Scientist: The target is a gamma-glutamylcyclotransferase family protein: MTDRSLPFFVYGTLRPGQRNHAHFLGGHCARIQPAVLPGALLHEGPGYPYLVADPDPRRRVHGELVTVRPGEFAQVLAALDLLEECRPDGSGLYVRRPLPVTVTTADSSTDTGATGTPGPGPTEQVTAWVYLAGPDEAARLRANPAPIASGSWPDPR

The starting antibody Fv, numbered sequentially along each chain, is: VH: QVQLVQSGAEVKKPGASVKVSCKVSGYTYIFSTMHWVRQAPGKGLEWMGGFVSVFDEAIYAQKFQGRVTMTEDTSTDTAYMELSSLRSEDTAVYYCATMSVDIDTDEFYQPWGQGTLVTVSS VL: QSVVTQPPSVSAAPGQKVTISCSGSSSNIGSEGVSWYQQLPGTAPKLLIYDDNKRPSGIPDRFSGSKSGTSATLGITGLQTGDEADYYCGTSGSDEVYEVFGGGTKLTVL

The predicted pose of the binder on its target:
């Protein structure tokens, strides 16, 4: 299957400093930018968050936009699909969708890094691959919610 | 300023379907959700669902699951709500409303359409 | 009965102050933002207050919102005959995907 070479929006265990970042993304990233996904809500899972759509646009998920190095996209995509139990037929635990996320551009000095804080500047929309709860799991989470009100995982509260 | 203009009033028989449109104009902001709220004559407000534009996905109130479809046509900036298997208790004014936030300023906007009366008469 | 409750009516004289209450639970008002809406006769609802106490542009400061525990309050000072309307509170419940409205409060300005 031909999947577009897009950056990944990461909001859970793949975030810089979280347990899966170094193994799956370490050394593979050309760029990491702070980003948000509005109209979305995180729910607490067993050691990782679930992401679902939410009708309140004031609810947003905080994370990072990760751009993979040239020539490494297919390898990283395959590894992430396996990690997230994502299958092409949508039968896996997570689904992967291209979604527009908002990036606040950091001061463009030299930092390609995992710790960059967005500086003041205009927002930009970037289409990114996002792993989120499949339709059945999203319905179960809406019926029995465990919301992370901050929109950030781990919850800094 | 953002304006929402809804389609005109409709009279329907029980068992039919209705599709109400909501055209958005003057819209300049990126992240929005289109909500549909109805109000039966002399009654309060009832949330039916919302369409989350970023996800191209509708989220419905459980009461309407299976009877309602909410969509958007971005080429015409028009949202639609279709309610099927109409009954007399579905007689109401149907409102669209956007909920939008400016991510930079956290300003929240919630303009409403003028409402569309749908009468279901036997 | 509605998940969030409001008194069915309140009244006050022009120039006076009135408050309208909205009572809920720890899973909705106690943990989620509260909105208030004005609906003048024959018109669409209009947002007055969001996130408990914030006013959208164009809403005069004689409209105020507050929250304590699981109860929210809309305050209106300097009442005018044009304030005669139905007022609704709204919040997200424990099921996050729904907006839940109170039953509404009819304000009569006498």
């Amino acid at each position: 299957m031909t999947d577009r070479s897009l950056p990944f929006f990461v909001y859970g265990t793949l975030r810089p400093g979280q347990r899966n970042h170094a193994h799956f993304l370490g050394g593979h990233c050309a760029r990491i930018q702070p980003a948000v996904l509005p109209g979305a809500l995180l729910h607490e899972g067993p050691g990782y968050p679930y992401l679902v759509a939410d009708p309140d646009p004031r609810r947003r998920v905080h994370g990072e936009l990760v751009t993979v190095r040239p020539g490494e996209f297919a390898q990283v995509l395959a590894a992430l699909d396996l990690l997230e139990e994502c299958r092409p037929d949508g039968s896996g635990l997570y689904v992967r969708r291209p979604l527009p996320v908002t990036v606040t551009t950091a001061d463009s000095s030299t930092d390609t890094g995992a710790t960059g804080t967005p500086g003041p500047g205009p927002t930009e929309q970037v289409t990114a691959w996002v792993y989120l709860a499949g339709p059945d799991e999203a319905a179960r989470l809406r019926a029995n919610p465990a919301p992370i009100a901050s929109g950030s995982w781990p919850d800094p509260r | 300023q953002v304006q929402l203009v809804q389609s005109g009033a409709e009279v329907k028989k029980p068992g039919a379907s209705v599709k109400v449109s909501c055209k958005v104009s003057g819209y300049t902001y990126i992240f929005s959700t289109m909500h549909w709220v109805r109000q039966a004559p002399g009654k309060g407000l009832e949330w039916m669902g919302g369409f989350v534009s970023v996800f191209d996905e509708a989220i419905y109130a459980q009461k309407f699951q299976g009877r309602v479809t909410m969509t958007e046509d971005t080429s015409t900036d028009t949202a639609y709500m279709e309610l099927s298997s109409l009954r007399s208790e579905d007689t109401a004014v149907y409102y669209c409303a956007t909920m939008s936030v400016d991510i930079d300023t956290d300003e929240f906007y919630q303009p409403w359409g003028q409402g569309t009366l749908v009468t279901v008469s036997s | 009965q509605s998940v969030v409750t409001q008194p069915p009516s309140v009244s006050a004289a022009p120039g006076q102050k009135v408050t309208i209450s909205c009572s809920g639970s720890s899973s909705n008002i106690g943990s989620e933002g509260v909105s208030w809406y004005q609906q003048l006769p024959g018109t669409a609802p209009k947002l007055l207050i969001y996130d408990d106490n914030k006013r959208p542009s164009g809403i005069p400061d004689r409209f105020s919102g507050s929250k304590s525990g699981t109860s929210a309050t809309l305050g209106i000072t300097g009442l005018q005959t044009g304030d005669e309307a139905d007022y609704y509170c709204g919040t997200s419940g424990s099921d996050e995907v729904y907006e839940v409205f109170g039953g509404g409060t009819k304000l009569t300005v006498l």

Colleague: All structures and outcomes here are model predictions, and none has been tested experimentally.

Scientist: The first mutant is VL S92R, replacing a serine that hydrogen-bonds to target Arg59. Is the binder predicted to attach better than before?

Colleague: No, about as before. The arginine forms a salt bridge with target Asp54 but also brings its positive charge close to target Arg59, so attraction and repulsion may cancel. The starting design remains the parent.

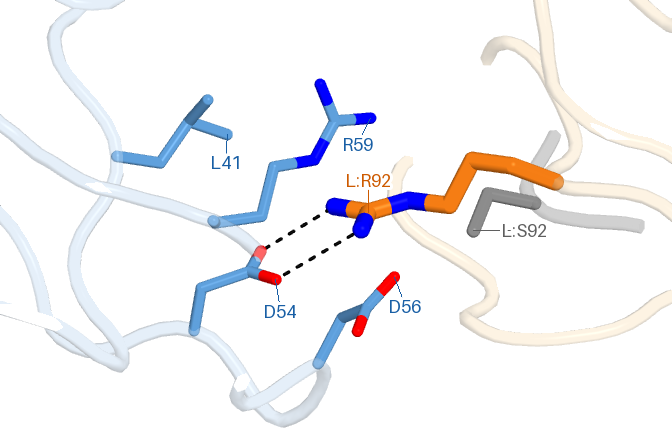
VL S92R is shown with the old side chain gray, the new one orange, and target Leu41, Asp54, Asp56 and Arg59 blue. Throughout, dashed lines are the polar contacts of just the one model drawn; the description keeps to bonds found in a majority of the models.

Scientist: VH Val54, in CDR-H2, rests against target Pro100. Is predicted binding preserved, improved or reduced following V54T?

Colleague: Preserved, and the parent stays. Threonine has nearly the shape of valine and still meets that proline, which probably explains the tolerance.

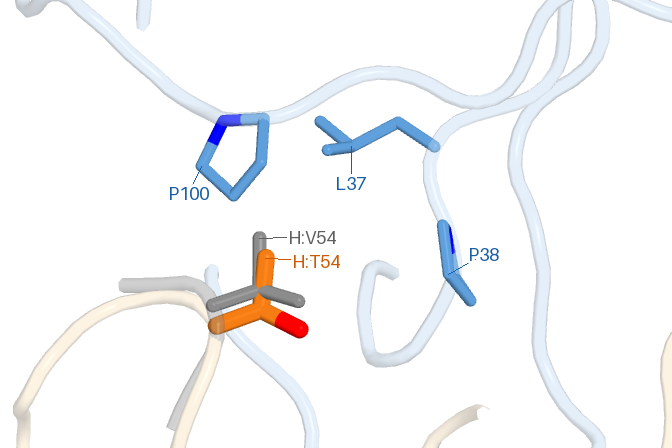
VH V54T is shown with target Leu37, Pro38 and Pro100.

Scientist: Back at VL Ser92, with its hydrogen bond to target Arg59, where does S92I land relative to the parent?

Colleague: On par in the predictions, so it is not kept. Isoleucine lies against target Arg59, and that packing may make up for the missing hydrogen bond.

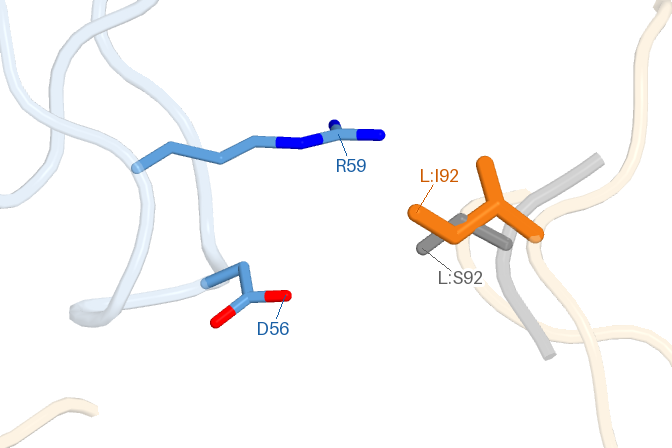
VL S92I is shown with target Asp56 and Arg59.

Scientist: VH Phe55, in CDR-H2, nestles among target Leu37, Ala40, Leu51, Ala53, Leu99 and Leu132, while its backbone hydrogen-bonds to target Arg97. How does F55E affect the thermodynamic favourability of binding?

Colleague: It is predicted to fall sharply, so phenylalanine stays. The mutant cannot be placed reliably on the target, leaving its contacts unknown. A likely cause is that glutamate removes the aromatic surface and offers a charge that is costly to bury in a hydrophobic pocket.

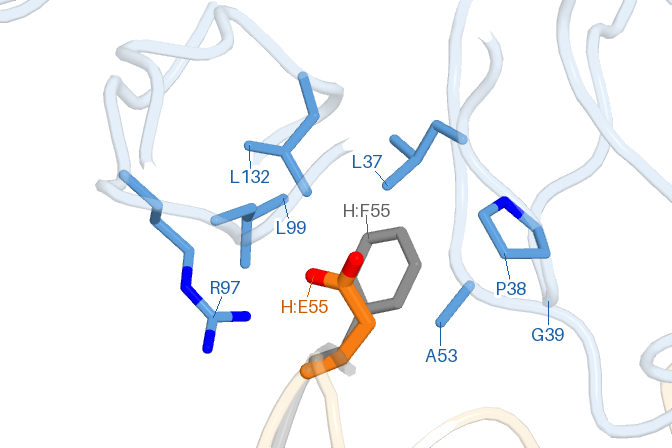
VH F55E, overlaid on the parent's pose, is shown with target Leu37, Ala53, Arg97, Leu99 and Leu132.

Scientist: VH Ile30, in CDR-H1, only grazes target Thr123 and Gln125. After I30P, is the binder expected to attach better?

Colleague: No, much as before, and the parent is unchanged. Proline makes no lasting contact with the target, but the isoleucine probably offers little to lose.

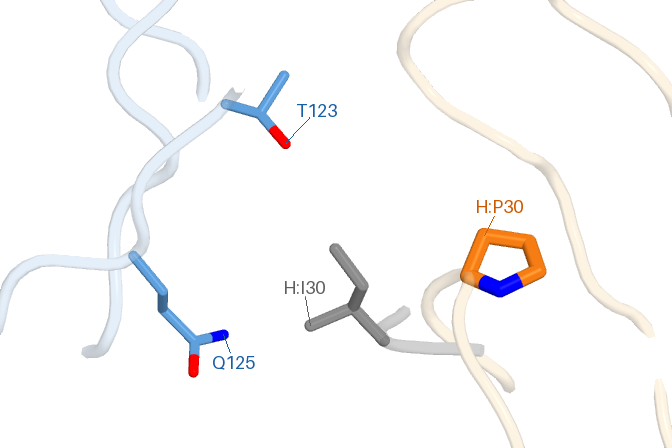
VH I30P is shown with target Thr123 and Gln125.

Scientist: VH F55W puts a larger aromatic where phenylalanine meets the target's leucines and alanines. Is modelled binding preserved, improved or reduced?

Colleague: Greatly reduced, so the mutation is dropped. Tryptophan keeps most pocket contacts, reaches target Val52 and hydrogen-bonds to the backbone of target Gly39. However, it loses target Leu37, and VL Val97 leaves target Arg142. The bigger ring may fit poorly and shift the binder, though the contacts alone don't explain so large a fall.

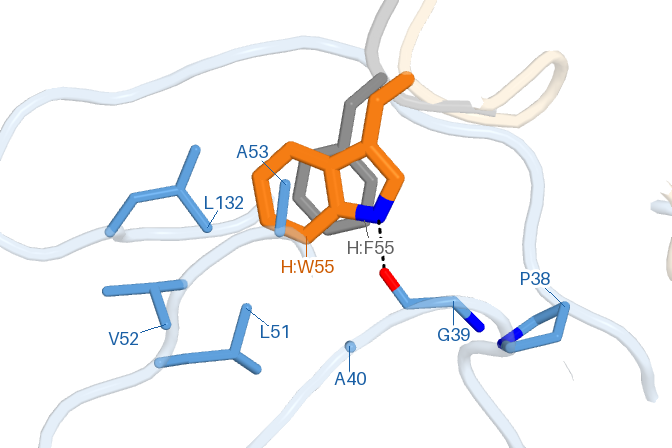
VH F55W is shown with target Gly39, Ala40, Leu51, Val52, Ala53 and Leu132.

Scientist: VH Ile59, also in CDR-H2, lies against target Ala53, Asp54 and Arg142. Where does I59T land relative to the parent?

Colleague: Below it in the predictions, so isoleucine stays. Threonine gives up those contacts and touches target Pro55 instead. The shorter, more polar side chain probably fills this space less well.

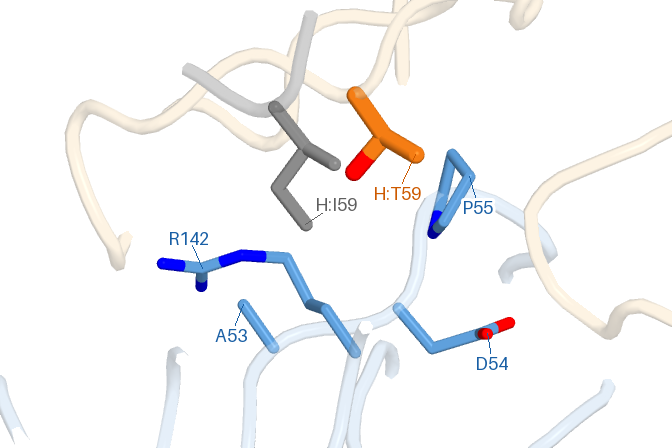
VH I59T is shown with target Ala53, Asp54, Pro55 and Arg142.

Scientist: VL Val97, in CDR-L3, leans on target Arg142. What does V97L do to the favourability of binding?

Colleague: It is predicted to go up, and this mutant becomes the parent. Leucine still leans on that arginine. Elsewhere, VH Ile30 and Phe31 gain contact with target Pro100, and VH Asp104 hydrogen-bonds to target Thr123. In exchange, VH Glu57 loses its salt bridge to target Arg97, VH Val101 leaves target Arg58, and VH Val52 leaves target Gly39. The longer side chain may settle the Fv into a better orientation, with the benefit arising away from the mutation.

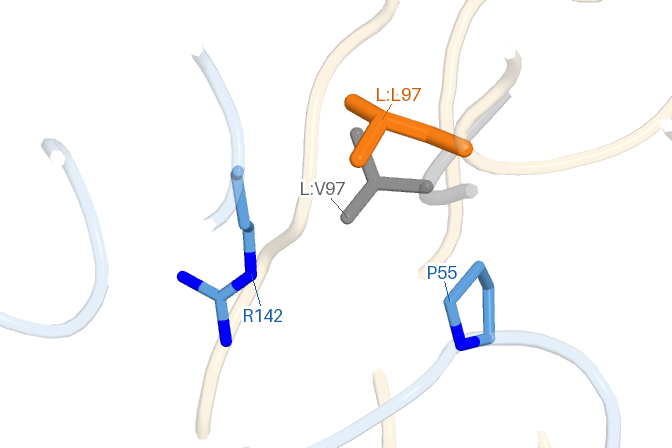
VL V97L is shown with target Pro55 and Arg142.

Scientist: In this parent, neighbouring VL Tyr98 touches target Pro55 and Asp56 and hydrogen-bonds to target Arg58. Is the binder predicted to attach better after Y98N?

Colleague: No, less well, so tyrosine is retained. Asparagine has no consistent contact with the target, and VH Ile30 and Phe31 both come away from target Pro100. Removing the ring may undo part of the seating gained with VL Leu97.

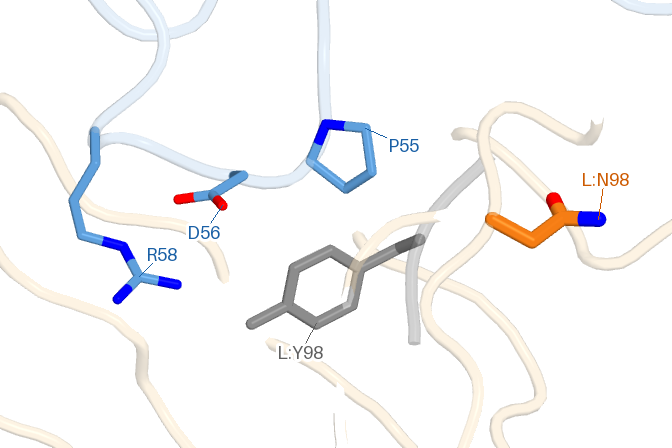
VL Y98N is shown with target Pro55, Asp56 and Arg58.

Scientist: VL Ser35, in CDR-L1, just brushes target Arg58. Does S35R preserve, improve or reduce computed binding?

Colleague: It reduces it, and the parent stands. The new arginine sits near target Arg58, and VH Asp104 loses its hydrogen bond to target Thr123. Repulsion between like charges is a plausible cause, with no new salt bridge to offset it.

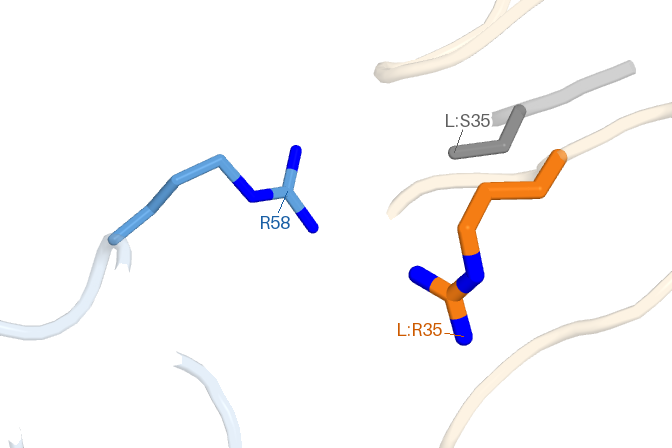
VL S35R is shown with target Arg58.

Scientist: VH Phe31, in CDR-H1, now rests on target Pro38, Pro100 and Gln125. Where does F31Y land against the parent?

Colleague: Above it in the predictions, making a new parent that also carries VL V97L. Tyrosine keeps the ring contacts and adds hydrogen bonds to the backbone of target Pro100 and Thr102, and to that threonine's side chain. The gain probably comes from a hydroxyl finding polar partners at no cost in packing.

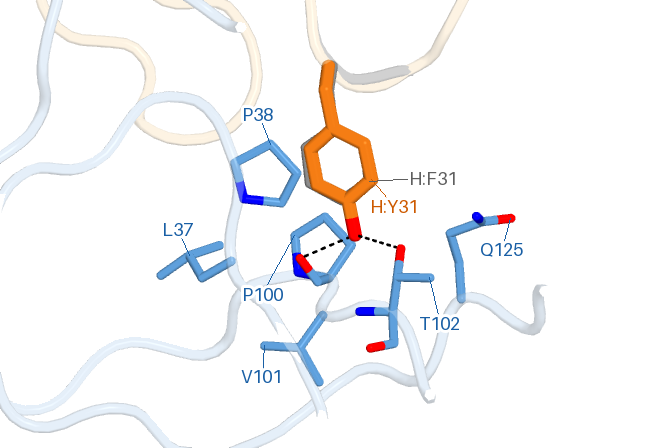
VH F31Y is shown with target Pro38, Pro100, Thr102 and Gln125.

Scientist: VL Tyr98 still touches target Pro55 and Asp56. How is the favourability of binding affected by Y98H?

Colleague: It is predicted to be essentially unaffected, so the parent stays. Like asparagine, histidine makes no persistent target contact, so tyrosine's own contacts seem dispensable. Here, though, the VH contacts with target Pro100 survive, perhaps because a ring helps hold the binder's orientation. Nearby, VL Ser92 switches its hydrogen bond from target Arg59 to Asp56, VL Leu97 reaches target Pro145, and VL Glu99 approaches the similarly charged target Asp56. These shifts may balance out.

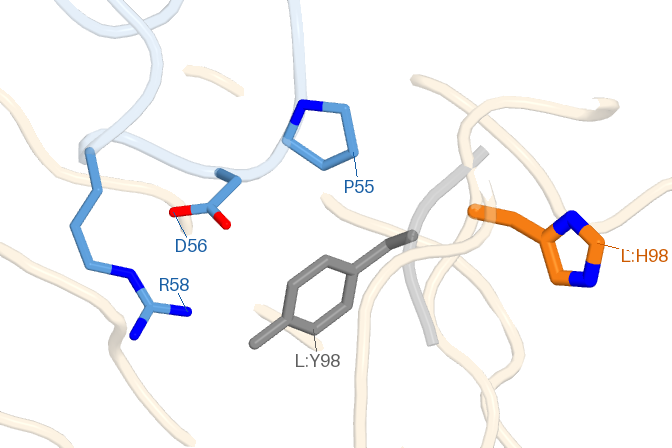
VL Y98H is shown with target Pro55, Asp56 and Arg58.

Scientist: VL Glu96, in CDR-L3, has no regular partner on the target. Is the binder expected to attach better after E96T?

Colleague: No, about the same, and the mutation is left out. Threonine's backbone hydrogen-bonds to target Arg59, while VL Tyr98 loses touch with target Asp56. The trade appears even, and neither side chain at VL position 96 engages the target directly.

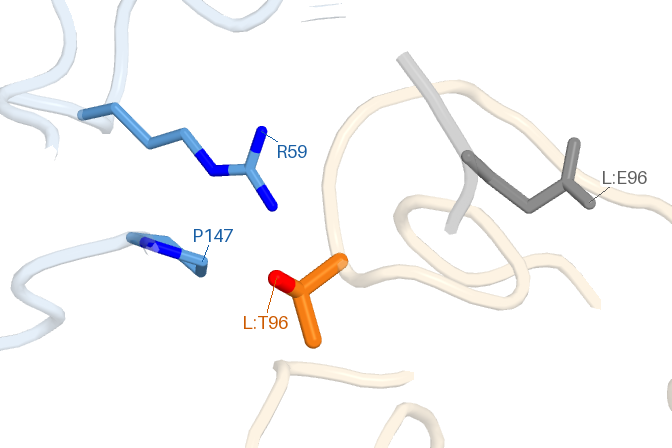
VL E96T, with the parent overlaid on the mutant's pose, is shown with target Arg59 and Pro147.

Scientist: VH Val101, in CDR-H3, sits against target Pro57. Is predicted binding preserved, improved or reduced following V101I?

Colleague: Preserved, so valine stays. Isoleucine meets the same proline and nothing new, suggesting that its extra carbon finds no useful surface.

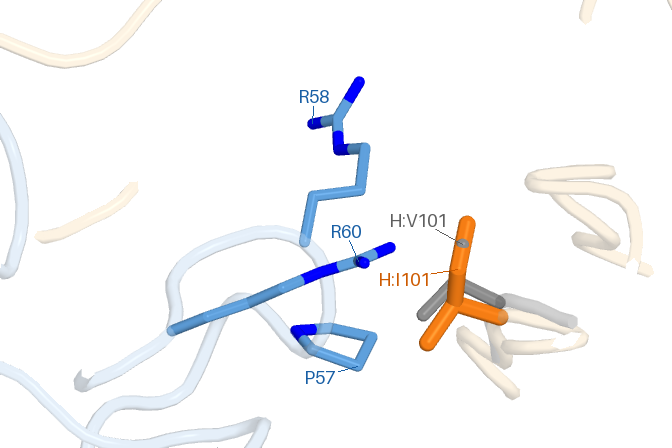
VH V101I is shown with target Pro57, Arg58 and Arg60.

Scientist: Which design comes out best overall?

Colleague: The one carrying VL V97L and VH F31Y. It is predicted to bind better than the starting Fv, and its interface is modelled with confidence. Its sequence is: VH: QVQLVQSGAEVKKPGASVKVSCKVSGYTYIYSTMHWVRQAPGKGLEWMGGFVSVFDEAIYAQKFQGRVTMTEDTSTDTAYMELSSLRSEDTAVYYCATMSVDIDTDEFYQPWGQGTLVTVSS VL: QSVVTQPPSVSAAPGQKVTISCSGSSSNIGSEGVSWYQQLPGTAPKLLIYDDNKRPSGIPDRFSGSKSGTSATLGITGLQTGDEADYYCGTSGSDELYEVFGGGTKLTVL

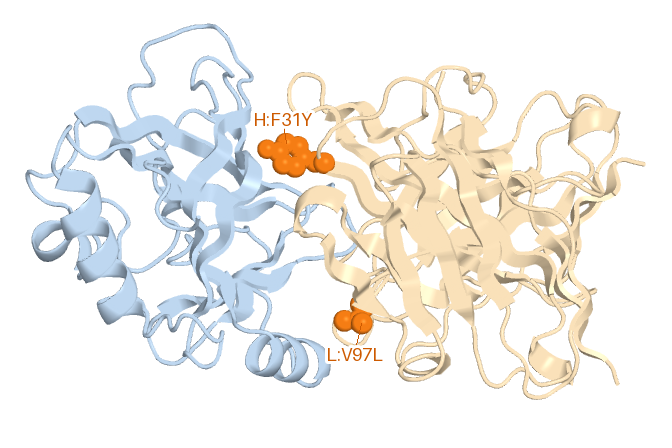
The whole final complex is shown with the target pale blue, the binder pale orange, and the VL V97L and VH F31Y side chains as orange spheres.

Scientist: What does this target want from a binder?

Colleague: The predictions favour close hydrophobic fit supported by well-placed polar groups. That means phenylalanine at VH 55 for the leucine-rich pocket, isoleucine at VH 59 and leucine at VL 97 against target Arg142, and tyrosine at VH 31 to combine proline packing with hydrogen bonds. VL 98 appears to prefer a ring, whether tyrosine or histidine.

In the modelled complex, VH Thr33, His35 and Trp47 hold target Pro55, while VH Met99 and Val101 cover target Pro57. Acidic side chains pair with the target's arginines: VH Glu57 with Arg142, VH Asp106 with Arg60, VL Glu32 with Arg59 and VL Asp51 with Arg58. No mutant alters those acids, so their value is inferred from contacts alone. VH 30, 54 and 101 and VL 92 and 96 tolerate the mutations tried, without gain.

Above all, the predictions argue against a negative charge or a larger ring at VH 55. They also disfavour small polar replacements at VH 59 and VL 98, and an uncompensated positive charge beside target Arg58.